# Nanobody substitutions at the helical face of a bacterial Hpt domain

The nanobody covered a largely helical surface of a bacterial Hpt domain-containing protein, where exposed aspartates lay beside a patch of leucine, glycine and tyrosine residues. All structures and binding effects described here were computed, so they are plausible estimates rather than measurements.

Target sequence: MPRVTIDPDLADLVPGYLGNRRADVDRIGAALAVSDFATVRRLGHSMKGTGGGYGFDEITRLGGGIEDAALVTDADTVRALNSELAHYLAVVEVDYGAASVFPDRPS

Starting nanobody: QVQLQESGGGLVQAGGSLRLSCAASGSISSIYNMTWYRQAPGKQREWVATMTFRGRKSYASSVEGRFTLSRDNAKNTVYLQMNSLKPEDTAVYYCNLIDVYDFYWGQGTQVTVSS

Predicted starting complex, target first:
């Protein structure tokens, strides 16, 4: 099972952040159903931009892949990556570590 | 969408003090953290201090004891009181807000500490 260590200062934010990503899975599916690749691209871009800042590198990777696939209107790749995202969000386990309390936090 | 406005930077002599403000406006979530970073020319961005939603304050070791966070919740504003300033504190100071949706950055405010 994927396990992620997150800055304890983010503990109050993580449940809401992940909930919003689960809603995005549904939004991407709905957008694909009507060939709205602009919406798919925007949602992928947002996940790419936010995932690493929380410490969810996998969300950044999947968001970037969804964005890239949407740019070339590759619906099959978007669907596959969106399914991978849904699975990740269902199984990811979050630990809160002290690793980022003393080190400089990346932007 | 959230907008951040930093203020309070400037030129100060070593040993002096400045107070930075970061005011948040727009569609602000009820749960957010506010963080100060700084970046000197040619250096990586450095974490300075964090104010969490629940009011916990944490500081980089290089500034602890000299810098103090405070907050005005009614104004969605966080303050960074910087005392005993040193030339190595010279940097652009950036405010960051992180909520359940996204990250938001201010444009930065210049702090210059002369010897």
């Amino acid at each position: 099972m994927p396990r992620v260590t997150i800055d304890p200062d983010l503990a109050d934010l993580v449940p809401g952040y992940l909930g919003n990503r689960r809603a995005d899975v549904d939004r991407i599916g709905a957008a694909l159903a009507v060939s709205d690749f602009a919406t798919v691209r925007r949602l992928g871009h947002s996940m790419k931009g936010t995932g690493g800042g929380y410490g969810f590198d996998e969300i950044t990777r999947l968001g970037g892949g969804i964005e890239d696939a949407a740019l070339v209107t590759d619906a099959d790749t978007v669907r596959a990556l969106n399914s991978e995202l849904a699975h990740y969000l269902a199984v990811v386990e979050v630990d809160y570590g002290a690793a980022s309390v003393f080190p400089d936090r990346p932007s | 969408q959230v907008q951040l406005q930093e203020s309070g930077g400037g030129l100060v002599q070593a040993g002096g003090s400045l107070r930075l403000s970061c005011a948040a406006s727009g569609s602000i979530s009820s749960i957010y953290n506010m963080t100060w970073y700084r970046q000197a020319p040619g250096k990586q961005r450095e974490w300075v201090a964090t104010m969490t939603f629940r009011g916990r304050k944490s500081y980089a070791s290089s500034v602890e004891g000299r810098f103090t966070l405070s907050r005005d919740n009614a104004k969605n504003t966080v303050y960074l009181q910087m005392n005993s300033l040193k030339p190595e504190d010279t940097a652009v100071y950036y405010c960051n807000l992180i909520d359940v949706y996204d990250f938001y950055w201010g444009q930065g405010t210049q702090v210059t500490v002369s010897s």

Each design was made from the template, the best sequence up to that point, and compared with it. Numbering is sequential along each chain rather than by an antibody scheme, and residues belong to the binder unless marked as the target's.

## 1. I98W/Y101S

Once I98W/Y101S was introduced, the predicted interaction weakened greatly. In the template's CDR3, I98 lay against target L10 and Y54, and Y101 against target N20. The variant could not be placed reliably. Crowding by tryptophan or loss of the tyrosine contact may have been responsible.

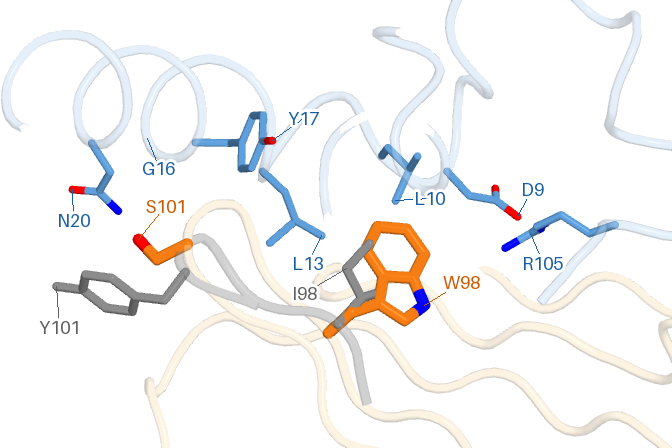
I98W/Y101S laid onto the template's pose, with old side chains gray, new ones orange and target residues, including L10, L13 and N20, blue. Throughout, dashed lines are the polar contacts of just the one model drawn; the text follows the consensus of the predictions, so the two can differ.

## 2. T50I/R56F

T50I/R56F seemed to hurt predicted binding severely. Both CDR2 residues had engaged target D9, T50 by packing and R56 through a salt bridge. No dependable pose emerged, possibly because hydrophobic replacements were poor neighbors for a carboxylate.

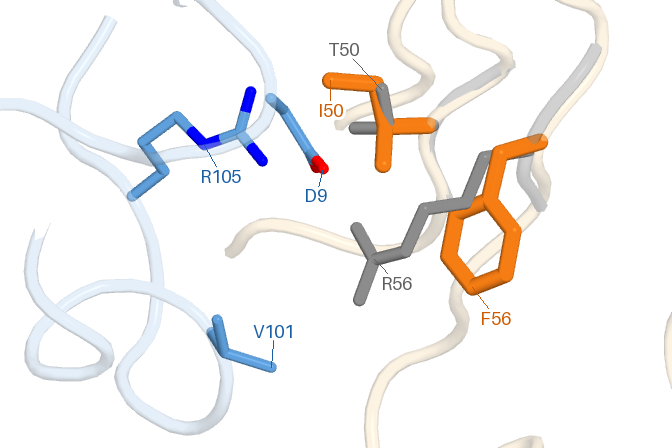
T50I/R56F laid onto the template's pose, near target D9 and R105.

## 3. I31T/Y32S

The modelled complex bearing I31T/Y32S was likely looser than the template's. In CDR1, I31 had rested on target L13, which Y32 only grazed. Smaller polar residues may have covered this leucine less well, although the variant's placement was uncertain.

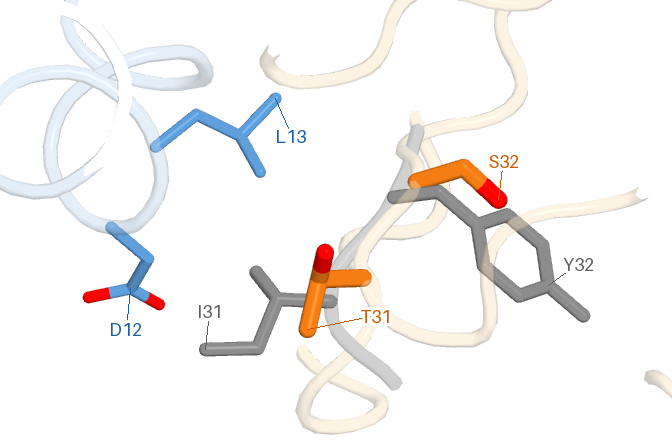
I31T/Y32S beside target D12 and L13.

## 4. R54L

The R54L design was predicted to bind much more weakly than the template. R54, in CDR2, had lain against target D12 and formed a salt bridge with it. Leucine cannot pair with that charge, which probably explained the lack of a well-defined pose.

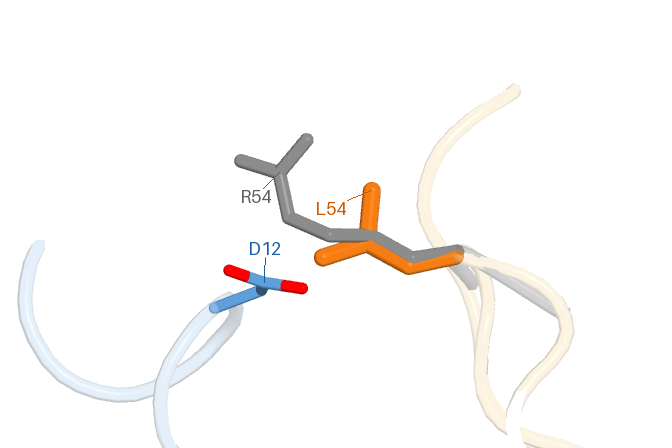
R54L superposed on the template's pose at target D12.

## 5. T35Y/R54N

With T35Y/R54N in place, the computed interaction weakened sharply, and the binding geometry was unresolved. T35 had made no consistent target contact, whereas R54 had paired with target D12. Losing that pair was a plausible cause, although the bulky tyrosine may have contributed.

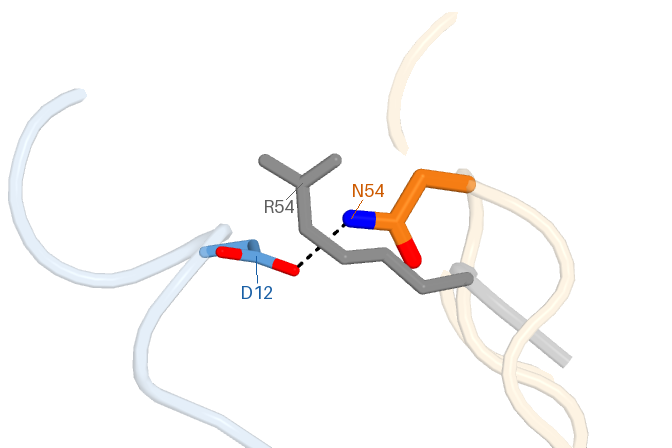
R54N beside target D12.

## 6. Y101S

Y101S alone appeared to hurt predicted binding. The tyrosine had leaned on target N20, and serine was perhaps too short to replace that contact. No trustworthy pose was available to check this.

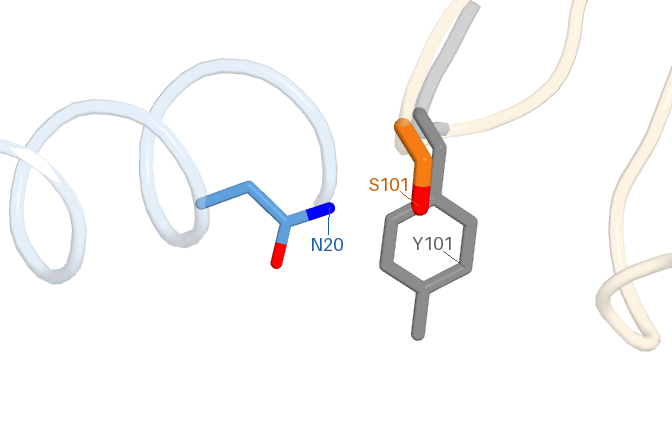
Y101S beside target N20.

## 7. F103L

With F103L, the modelled complex was likely tighter than the template's. F103 had packed against target T50, G53 and Y54, whereas leucine only brushed target G49, T50 and G53. The reduced contact did not explain the gain, though a smaller hydrophobic residue may have fitted more easily beside this helix. This design became the template.

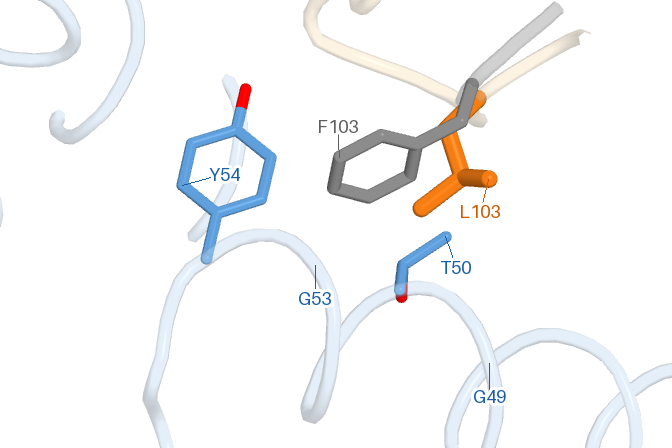
F103L with target G49, T50, G53 and Y54.

## 8. V100I

The V100I binder was expected to bind more weakly than the template. Like valine, isoleucine sat against target L13 and G16 and made a backbone hydrogen bond to target N20. These unchanged contacts left the decline unexplained.

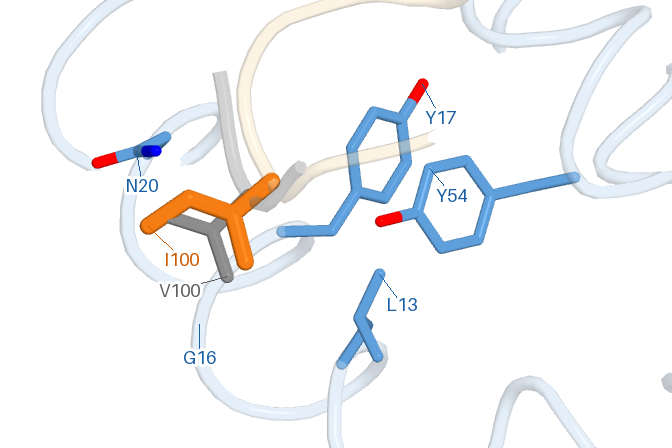
V100I among target L13, G16, Y17, N20 and Y54.

## 9. F53N/Y101N

Once F53N/Y101N was introduced, the predicted interaction strengthened. Position 53 gave up its packing against target D12 and only skimmed target L13. At position 101, packing against target N20 gave way to hydrogen bonds with target N20 and R21.

Hydrogen bonds also appeared between R56 and the backbone of target P8, and between the V100 backbone and target R21, while D102 stopped packing against target T50. An amide at 101 plausibly suited its polar neighbors, but neither substitution was tested alone. Both were carried forward.

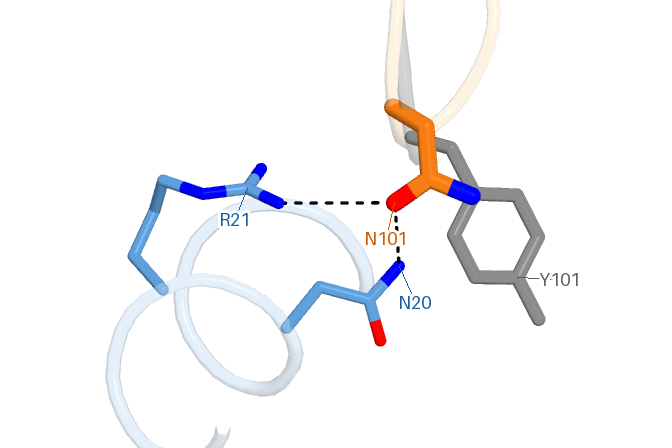
Y101N beside target N20 and R21.

## 10. D102W

D102W seemed to impair computed binding. Aspartate had made only glancing contact with target T50, while tryptophan lay against target S46 and T50. Elsewhere, R56 lost its bond to the backbone of target P8. The added packing apparently did not compensate for removing the aspartate.

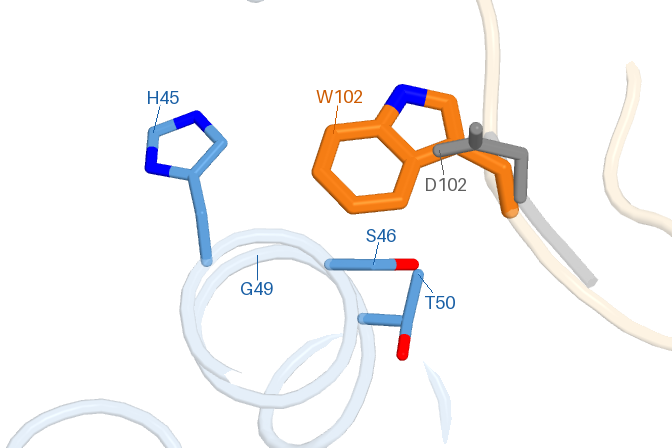
D102W with target H45, S46, G49 and T50.

## 11. I98L/L103S

The complex bearing I98L/L103S was predicted to be looser than the template's. I98 had contacted target L10, G53 and Y54, whereas L98 met target L13 and Y54. S103 kept none of leucine's light contacts, and the bond from R56 to target P8 disappeared. Either substitution could have reduced coverage around target G53.

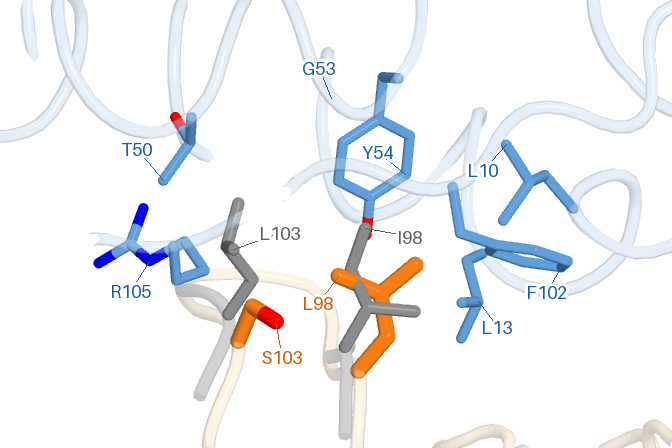
I98L/L103S near target L10, L13, T50, G53 and Y54.

## 12. I98K

The I98K design was predicted to bind much more strongly than the template. Lysine kept the packing against target G53 and Y54 but not target L10. New hydrogen bonds joined the backbone of V100 to that of target Y17, the N101 backbone to target R21, and the D102 backbone to target Y54.

Meanwhile, I31 lost its packing against target L13, V100 its bond to target R21, and N101 its bond to target N20. The flexible, unbranched lysine may have let CDR3 settle into a better backbone arrangement, since no salt bridge appeared. I98K joined the template.

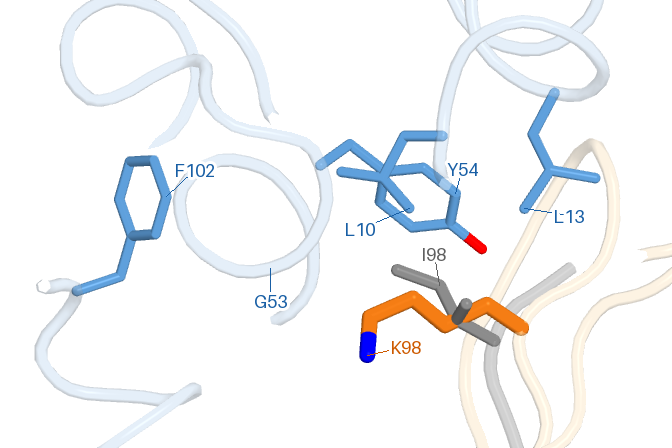
I98K near target L10, L13, G53 and Y54.

## 13. V100H

After V100H was introduced, the predicted interaction persisted essentially unaltered. Histidine retained contact with target G16 and the backbone bonds to target Y17 and N20, but no longer covered target L13. New packing of W47 against target P103 and N101 against target N20 may have offset this. The template kept valine.

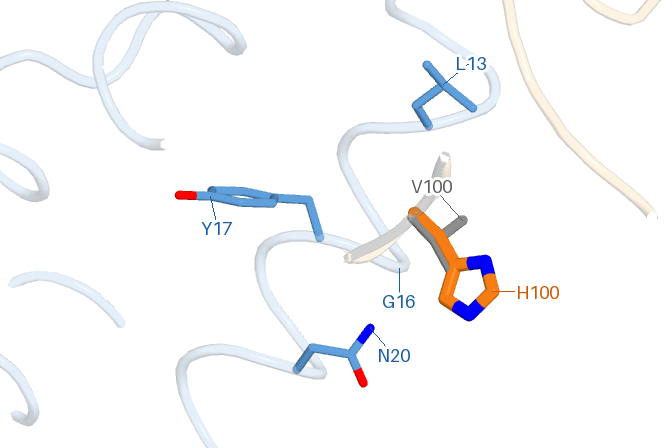
V100H among target L13, G16, Y17 and N20.

## 14. N33T/T52K

N33T/T52K appeared to hurt modelled binding badly. N33 had hydrogen-bonded to the backbone of target D9 and rested on target L13, but threonine scarcely reached either. K52 preserved the packing against target D9 and added a salt bridge, yet R56 lost its own bridge to that residue and R54 its packing against target D12. The new charge may merely have displaced an existing partner.

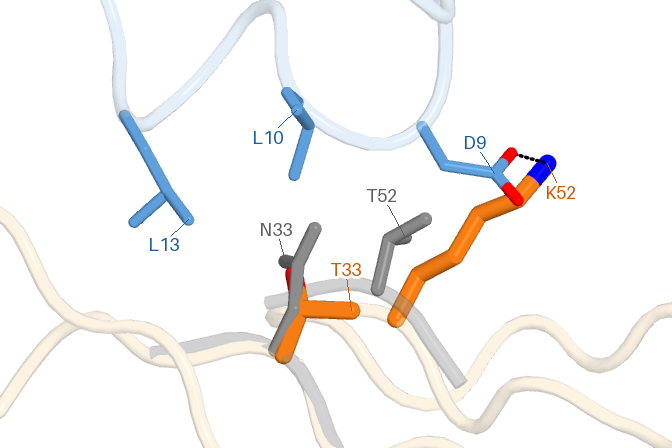
N33T/T52K beside target D9, L10 and L13.

## 15. R54F

With R54F, the modelled complex was likely far looser than the template's and had no reliable geometry. Phenylalanine offered bulk but no salt bridge to target D12, suggesting again that the arginine's charge mattered.

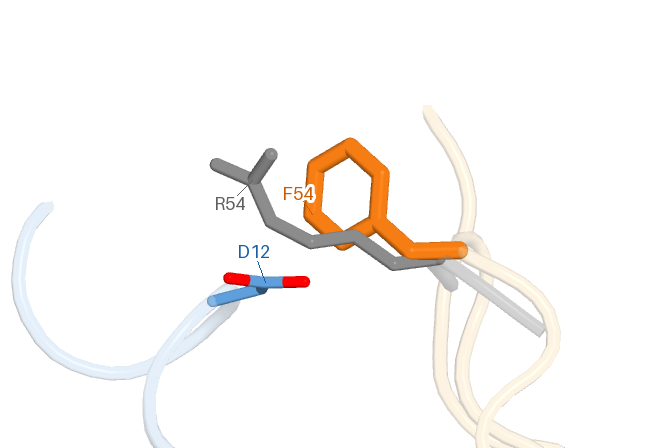
R54F laid onto the template's pose at target D12.

## 16. N33R/N53K

The N33R/N53K binder was computed to bind far more weakly than the template and could not be positioned with confidence. N33 had engaged target L13 and the backbone of target D9, while N53 had only grazed target D12. Long cationic residues may have fitted poorly despite the nearby acids.

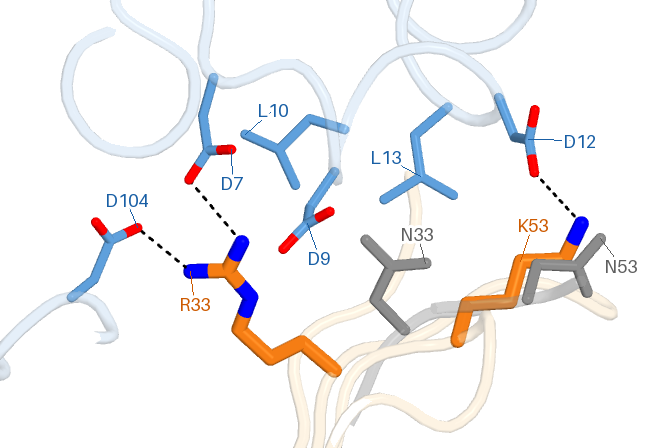
N33R/N53K near target D7, D9, D12 and L13.

## 17. D102G

Once D102G was introduced, the predicted interaction weakened greatly. Glycine kept the backbone bond to target Y54, but V100 lost its bond to target Y17 and N101 its bonds to target R21. N101 regained a bond to target N20, and I31 packed against target D12 and L13. Glycine's flexibility may have unsettled CDR3.

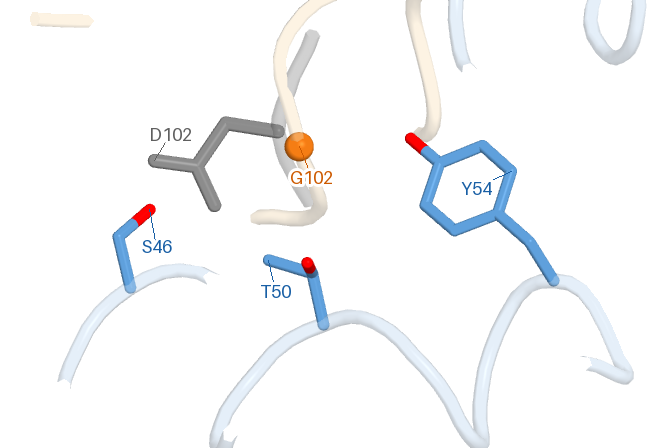
D102G with target S46, T50 and Y54.

## 18. R54G/S58P

R54G/S58P seemed to reduce predicted binding. G54 offered target D12 a backbone hydrogen bond in place of packing and a salt bridge. P58 lacked serine's hydrogen bond to target D9 and only brushed target D9 and R105.

T50 and L103 also lost their packing, and N101 its backbone bond to target R21, although W47 met target P103 and N53 settled against target D12. Poorer engagement of both target aspartates was a plausible cause.

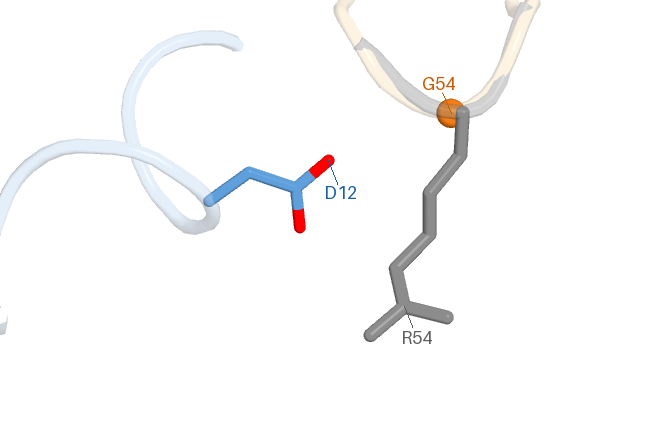
R54G beside target D12.

## 19. N33Y/L103W

The complex bearing N33Y/L103W was predicted to be much looser than the template's. N33 had contacted target D9 and L13, and L103 had lain against target Y54. No credible pose was obtained, and either large ring could have crowded the interface.

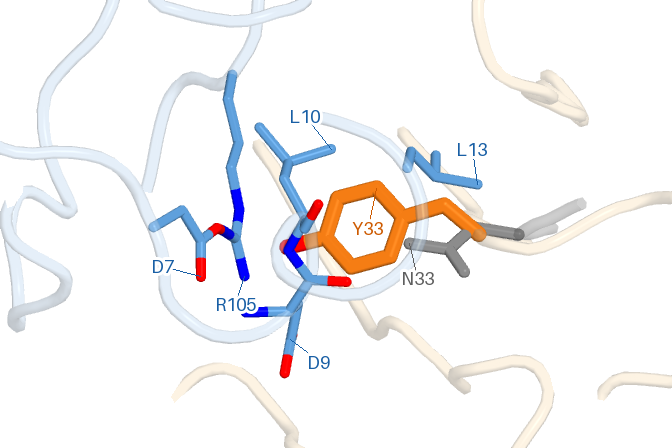
N33Y laid onto the template's pose, near target D9, L10 and L13.

## The best design and what the predictions favored

The best design carried F53N/I98K/Y101N/F103L. Its interface was modelled with confidence, and it was predicted to bind far better than the starting nanobody.

Final sequence: QVQLQESGGGLVQAGGSLRLSCAASGSISSIYNMTWYRQAPGKQREWVATMTNRGRKSYASSVEGRFTLSRDNAKNTVYLQMNSLKPEDTAVYYCNLKDVNDLYWGQGTQVTVSS

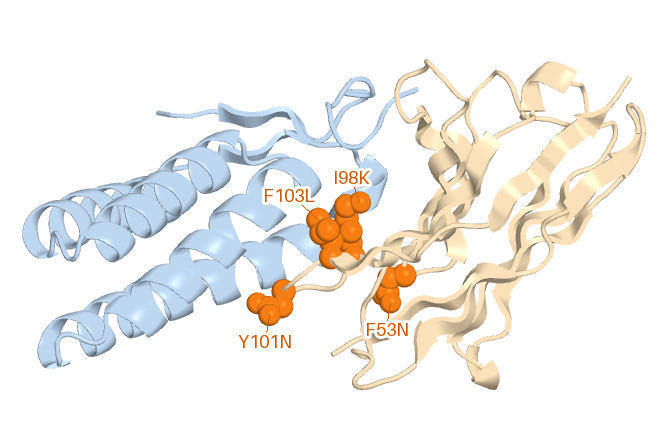
The whole final complex, with the target pale blue, the binder pale orange and side chains differing from the start as orange spheres.

At target D9 and D12, the predictions favored a specific polar arrangement. R54 paired with target D12, while R56, the S58 hydroxyl and the compact T50 and T52 surrounded target D9, whose backbone bonded to N33. In the final model, framework R45 also paired with target D104, and W47 lay against target R105.

In CDR3, the predictions favored lysine at 98 and leucine at 103 against target Y54, valine or histidine at 100 over target G16, and aspartate at 102. Asparagine at 101, tested only together with F53N, supplied a polar partner for target R21. The backbone of residues 99 to 102 carried hydrogen bonds to target Y17, N20, R21 and Y54.

The predictions argued against replacing R54 or D102, and against isoleucine at 100 or serine at 101. Designs altering N33, R56 or S58 also fared worse, though always with a second substitution. No design that introduced tryptophan, phenylalanine or tyrosine improved predicted binding, which appeared to depend more on preserved charge pairs and a well-seated CDR3 backbone than on added bulk.